The target was the thioesterase putative domain-containing protein from Pseudomonadota, possibly a single domain of it, and the binder was a 70-residue minibinder.

Target sequence: MTPLDLEAYLHAHIPLSAAMQVQVEEMTEEHVRLSAPLAPNINHRETVFGGSASALSILTAWSLLHVRLSSAGVSAHLVIQSNRMEYLKPVACAFSARSTLADIGQWPGFLRMFHRRGKARIVVAAELLDDGVLAGRFEGEFVALANVES

Starting binder sequence: QKEIDRAIKEVEEMFDYLEAKLDEIEESGDESEEAKELTRALESRMYFYGGILEELQKQKAANAKGISPR

Predicted complex (target, then binder):
Amino acid sequence: MTPLDLEAYLHAHIPLSAAMQVQVEEMTEEHVRLSAPLAPNINHRETVFGGSASALSILTAWSLLHVRLSSAGVSAHLVIQSNRMEYLKPVACAFSARSTLADIGQWPGFLRMFHRRGKARIVVAAELLDDGVLAGRFEGEFVALANVES
Amino acid sequence: QKEIDRAIKEVEEMFDYLEAKLDEIEESGDESEEAKELTRALESRMYFYGGILEELQKQKAANAKGISPR
């Protein structure tokens, strides 16, 4: 899977990501960084709409899990169960969100749990960035579910 | 060799024990805050032992490669 493959997948399956003009900037098993321009994500105060900031954070966190599961050869249905977002300062330009596992040591247990029970939870962290400067913090709990439909 | 195999067995047994307790909660249908807290505590411990298991299995594989023909 390439960054362009991921970007096309997001736009095709999550139309809001296309409307936000989300782009994949970095894609590794350790982190994913997504970006978006200001214009489609602007609010009435000429800064980034908070909903777009949280949506981008959710998308980058989801994408990290998708990348890691794909690399492990695991097919899973990912859903977000809960999250929180701290808005530390306003952003008045193009912005990005970079995800990492909240605790990378949890990954082996997550995979074992998923393989044993068909369901596992994991927390992903993300940082909202304004030109590399921290502007927000995100943490989301995702559930991976085995889902086989014929 | 034998010590690593024993450690792996012990960690697997702990993981299975925690899993059995988690199964009991899920089969009970208990959705109280106490049950949710216990579920998360059990899962956290299972993730911890799962990580140890992975490390032990890597060490076992490394020892197998490092066993020279003596």

All structures and binding effects described here were predicted from computer models of the interface, and none was measured.

The E19Y variant was predicted to bind worse than the starting design, which served as the parent. Glu19, on the binder's first helix, had formed salt bridges with target Arg116 and Arg117 and had also rested against Arg117. With tyrosine there, the complex could not be modelled with confidence. An aromatic ring can stack with arginine, but it lacks the negative charge that probably suited this basic part of the target. The mutation was dropped.

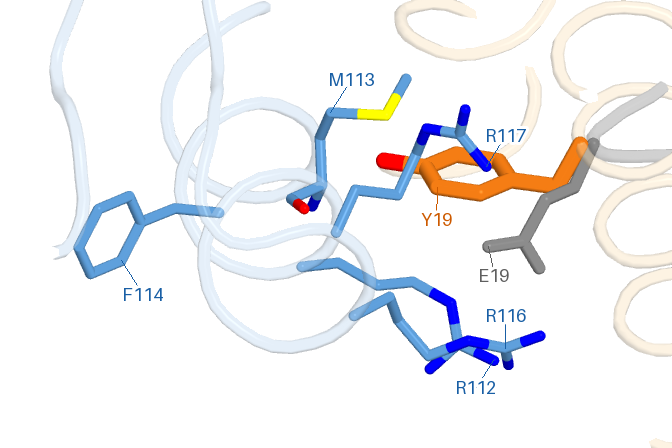
E19Y near target Arg112, Met113, Arg116 and Arg117, with the variant laid onto the parent's pose, the old side chain in gray, the new one in orange and the target residues in blue. Dashes in these pictures mark polar contacts in a single prediction; a bond that most other predictions lack is treated as absent in the text.

R40H/L53Q, which altered the binder's second helix, left computed binding about the same. Binder Arg40 had formed a salt bridge with target Glu141 while sitting close to the like charge of target Arg121, and His40 made no consistent contact with the target. Binder Leu53 had lain against target Arg112, which Gln53 only grazed. Losing an attraction and a repulsion together may have evened out at position 40, although the separate effects of the mutations were unknown. The parent was retained.

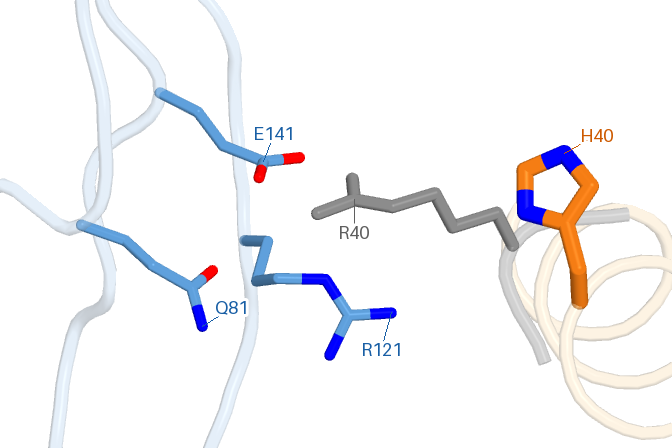
The R40H site, shown with target Gln81, Arg121 and Glu141.

With L22M, the design was about as likely to bind as the parent, by the model. Leu22, on the binder's first helix, had leaned on target Arg117, whose side chain offers a nonpolar stem as well as a charged tip. Methionine is similarly hydrophobic and might have served the same purpose. However, the variant's placement on the target was uncertain, so the contacts could not explain the tie. Leucine stayed.

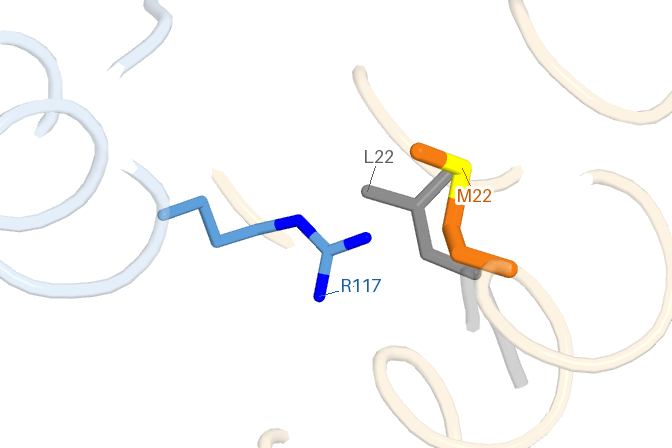
L22M beside target Arg117.

The modelled interaction got weaker with E26W. Glu26, farther along the binder's first helix, had made a salt bridge with target Arg117, and the tryptophan variant yielded no reliable binding geometry. A large neutral ring cannot pair with arginine as a carboxylate does, so the missing charge was a plausible cause. The parent kept its glutamate.

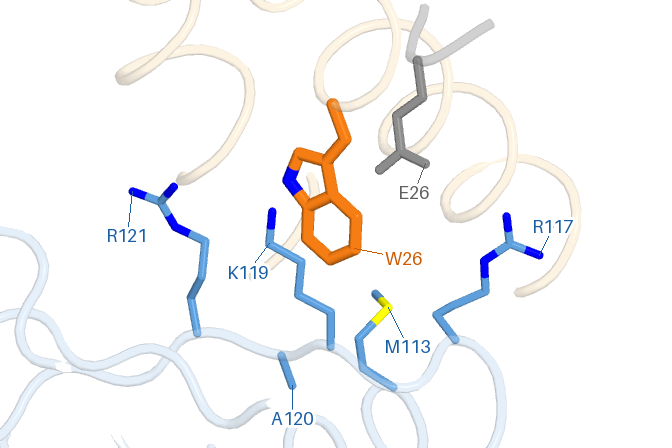
E26W, drawn with target Met113, Arg117, Lys119, Ala120 and Arg121.

L22I/Y47N was expected to be a weaker binder than the parent. Binder Leu22 had contacted target Arg117, while Tyr47, on the second helix, had nestled among target Gln106, Gly109, Phe110, Met113 and Arg121 and formed a hydrogen bond to the Arg121 backbone. The model could not place the variant with any certainty. Asparagine is too short to reproduce both the broad surface and the reach of tyrosine, which made it the likelier cause. Isoleucine, though, is branched close to the backbone and favors helices less than leucine, so it may have contributed. Neither mutation was kept.

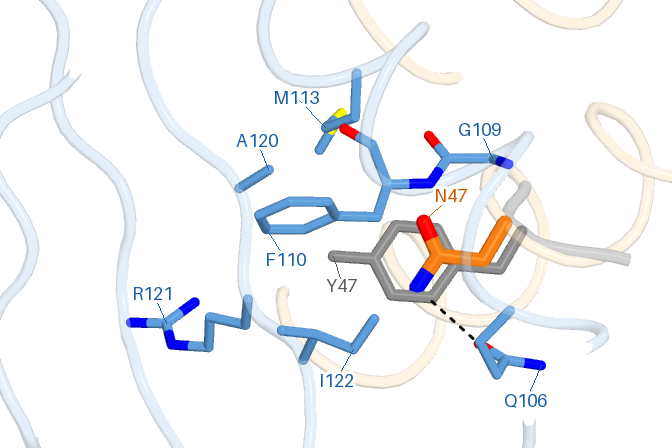
Y47N among target Gln106, Gly109, Phe110, Met113 and Arg121.

Computed binding went down with E19Q. The parent's Glu19 had paired with target Arg116 and Arg117, whereas the glutamine variant had no well-defined position on the target. Glutamine retains nearly the same size and shape and can still form hydrogen bonds, but it is neutral. Taken with the tyrosine result, this suggested that the charge at binder position 19 mattered. Glu19 was retained.

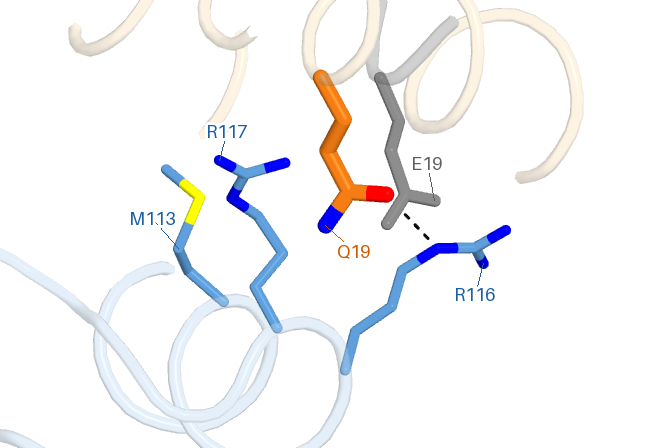
The E19Q substitution next to target Met113, Arg116 and Arg117.

E54H made the design more likely to bind, by the model. Glu54, on the binder's second helix, had touched target Pro108, and His54 did the same, so the contacts alone did not explain the gain. Proline offers no charge for a glutamate to pair with, and the flat, polar ring of histidine may have fitted against it better. The E54H variant became the parent.

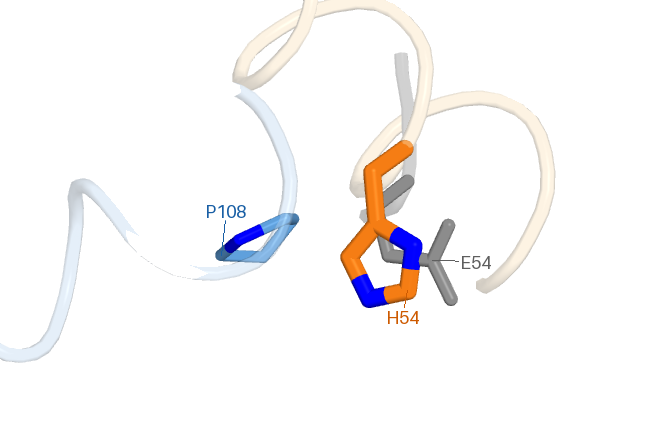
E54H alongside target Pro108.

H54L was predicted to bind far worse than this parent. Binder His54 had rested on target Pro108, and with leucine the model gave no dependable arrangement of the complex. Because leucine is also uncharged, simply removing the original glutamate seemed insufficient to explain the benefit of histidine. Its ring shape or its polarity may have mattered, and His54 remained.

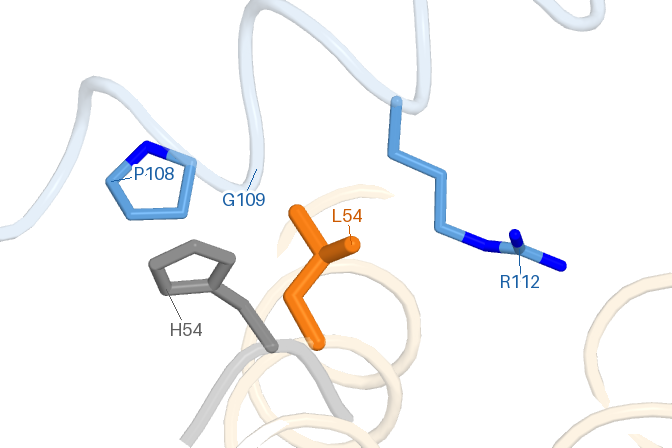
H54L with target Pro108, Gly109 and Arg112.

L53F made the modelled interaction much weaker. Binder Leu53 had lain against target Arg112, but the phenylalanine variant could not be positioned reliably. Glutamine at this position had been tolerated in combination with R40H despite only brushing Arg112. The problem was therefore more plausibly the bulk and rigidity of the ring than the loss of the leucine contact. The mutation was discarded.

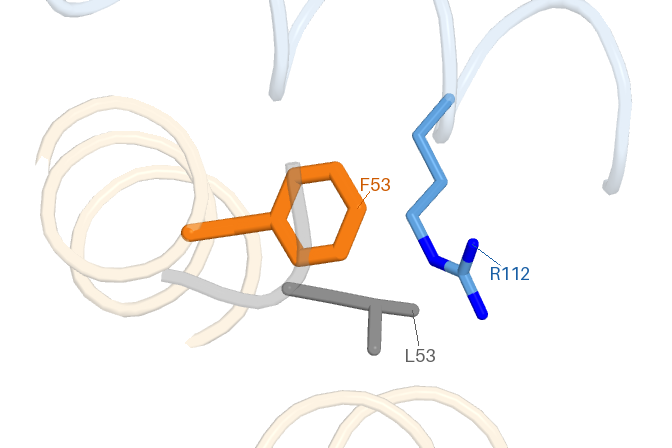
The L53F substitution near target Arg112.

With E26K, the design was less likely to bind, by the model. The salt bridge from binder Glu26 to target Arg117 disappeared, and Lys26 made no lasting contact with the target. Lysine brought a positive charge to an already basic region. Since neutral tryptophan had also lowered computed binding, the simplest reading was that this position benefited from an acid. The parent was unchanged.

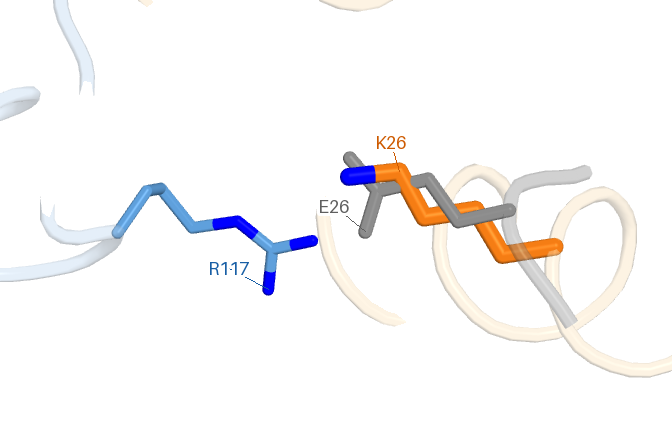
E26K, shown with target Arg117.

Computed binding fell sharply with E19Q/H54F. In the parent, binder Glu19 had formed salt bridges with target Arg116 and Arg117, and binder His54 had met target Pro108. The variant's binding geometry was unresolved. E19Q alone had been unfavorable in the starting design and probably contributed again. Phenylalanine kept a flat ring at position 54 without the polar nitrogens of histidine, but its share of the loss could not be isolated. Both mutations were dropped.

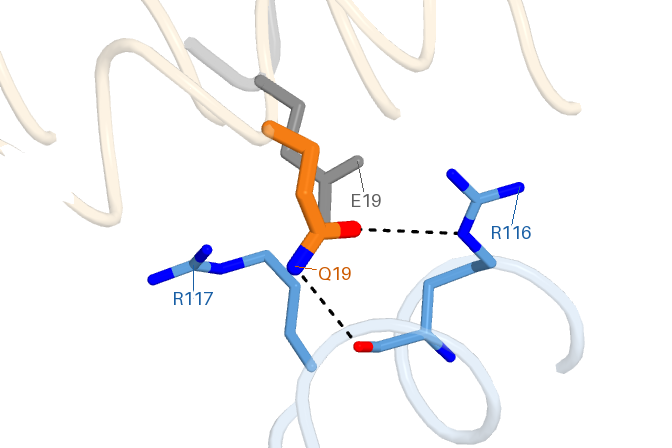
The E19Q site of this variant, with target Arg116 and Arg117.

M46Y was expected to be a much stronger binder than the parent. Met46, on the binder's second helix, had touched target Met113, and Tyr46 kept that contact while also reaching target Arg112. An aromatic ring can lie favorably against both a methionine and an arginine, which may explain the gain.

Contacts also shifted along the binder's first helix. Glu19 came to rest against target Arg116, Leu22 reached target Met113, and Glu26 gained a salt bridge with target Lys119. Meanwhile, binder Phe15 lost touch with Arg116, and Glu19 lost its salt bridge with Arg117. Some of the effect may thus have come from a resettling of the wider interface. This variant, carrying M46Y/E54H, became the parent.

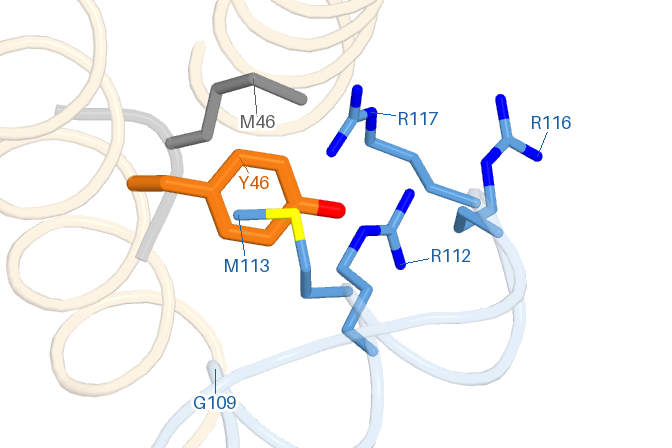
M46Y amid target Gly109, Arg112, Met113, Arg116 and Arg117.

E19S was predicted to bind worse than the new parent. Binder Glu19 had lain along target Arg116 and Arg117 and formed a salt bridge with Arg116. The short, neutral Ser19 still touched Arg116 but lost both the salt bridge and the contact with Arg117. Large, similar-sized and small neutral replacements had now all lowered computed binding, consistent with a need for negative charge here. Glutamate was kept.

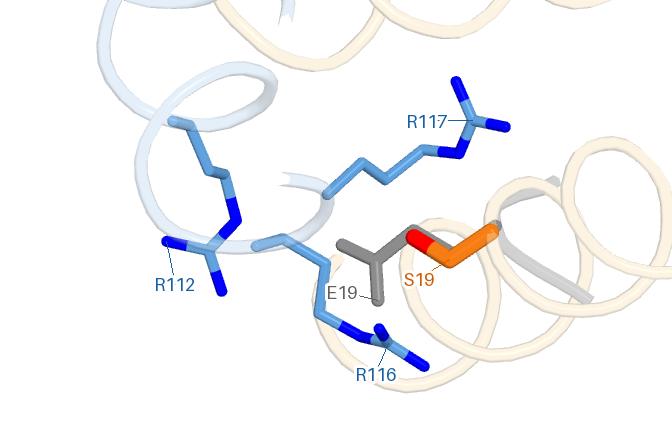
E19S near target Arg112, Arg116 and Arg117.

The modelled interaction became far weaker with E43D. Glu43, on the binder's second helix, had both rested against target Arg121 and formed a salt bridge with it. Asp43 preserved the salt bridge but not the packing. Elsewhere, the salt bridges from binder Glu26 to target Lys119 and from binder Arg40 to target Glu141 were lost. Aspartate is one methylene group shorter, and reaching Arg121 with it may have pulled the binder out of its earlier alignment. The parent was retained.

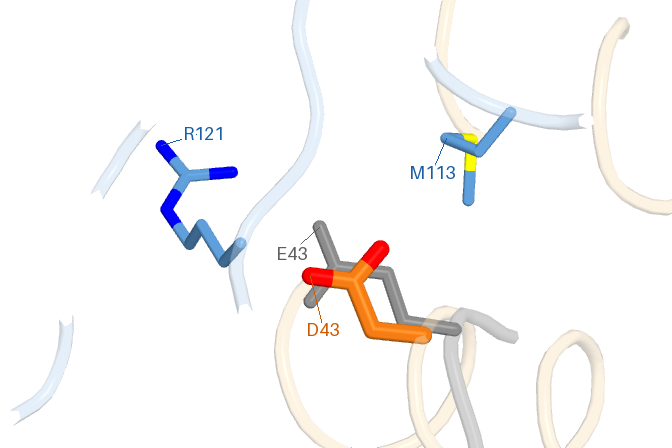
The E43D substitution with target Met113 and Arg121.

Y46F/H54W was much less likely to bind than the parent, by the model. Binder Tyr46 had contacted target Arg112 and Met113, and binder His54 had contacted target Pro108, but no trustworthy model of the variant complex emerged. Phenylalanine removed the hydroxyl group of tyrosine, while tryptophan placed a much larger ring at position 54. Either or both could have been responsible, and neither was carried forward.

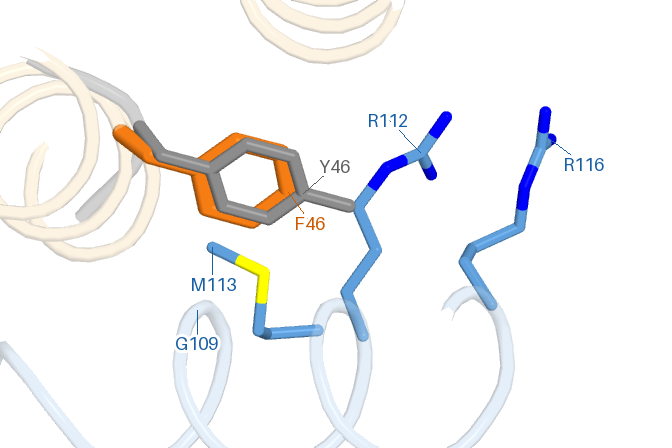
Y46F, drawn with target Gly109, Arg112, Met113 and Arg116.

Computed binding went up with F15L/P69R. Leu15, on the binder's first helix, touched target Arg112 just as Phe15 had. Near the binder's C-terminus, neither Pro69 nor Arg69 made a persistent contact with the target. The contacts therefore did not account for the improvement. Leucine might have fitted better beside Arg112, or replacing the proline might have steadied the end of the second helix, but neither mutation was tested alone. Both were kept.

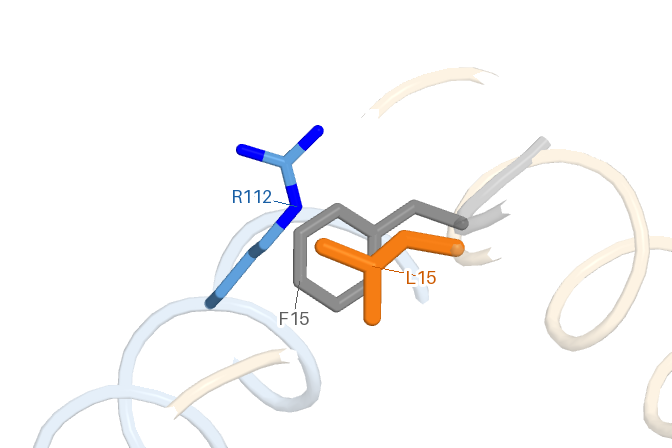
F15L beside target Arg112.

The best design overall carried F15L/M46Y/E54H/P69R. It was predicted to bind far better than the starting design, and its interface was modelled with confidence.

Final binder sequence: QKEIDRAIKEVEEMLDYLEAKLDEIEESGDESEEAKELTRALESRYYFYGGILHELQKQKAANAKGISRR

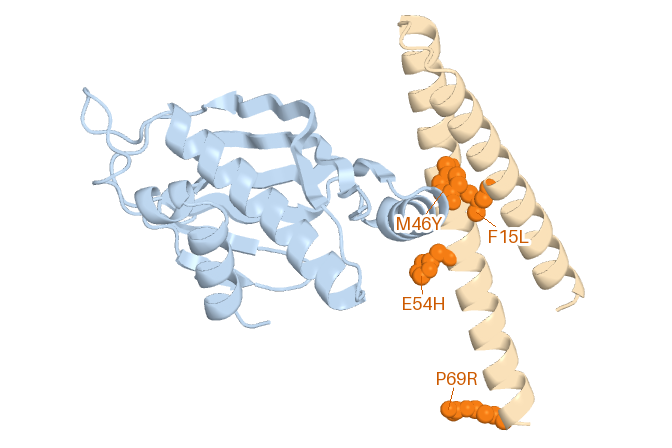
The whole final complex, with the target in pale blue, the binder in pale orange and the side chains that differ from the start as orange spheres.

On this target, the predictions favored acidic binder residues facing the basic patch of Arg112, Arg116, Arg117, Lys119 and Arg121. In the final model, binder Asp16 and Glu19 formed salt bridges with target Arg112 and Arg116, Asp23 with Arg117, Glu26 with Arg117 and Lys119, and Glu43 with Arg121. Glutamate was preferred over every replacement tried at positions 19, 26 and 43, while Asp16 and Asp23 were never varied.

The predictions also favored tyrosines over the target surface around Gly109 and Met113, where they could both pack and form hydrogen bonds. Binder Tyr46, the largest gain from a single mutation, covered target Gly109, Arg112 and Met113 and formed a hydrogen bond with Arg112. Binder Tyr47 spanned target Gln106, Gly109, Phe110, Met113 and Arg121 and bonded to the Arg121 backbone, although it was only replaced alongside another mutation. Histidine was the preferred residue at binder position 54, against target Pro108. Medium-sized nonpolar side chains completed the interface, with binder Leu15 and Leu53 against target Arg112 and Leu22 against Met113 and Arg117.

The changes to avoid, according to the predictions, were neutral residues at binder position 19, loss or reversal of the charge at 26, a shorter acid at 43, phenylalanine at 53 and leucine at 54. Asparagine at 47, phenylalanine at 46 and larger rings at 54 appeared only in unfavorable combinations, so the evidence against them was less direct.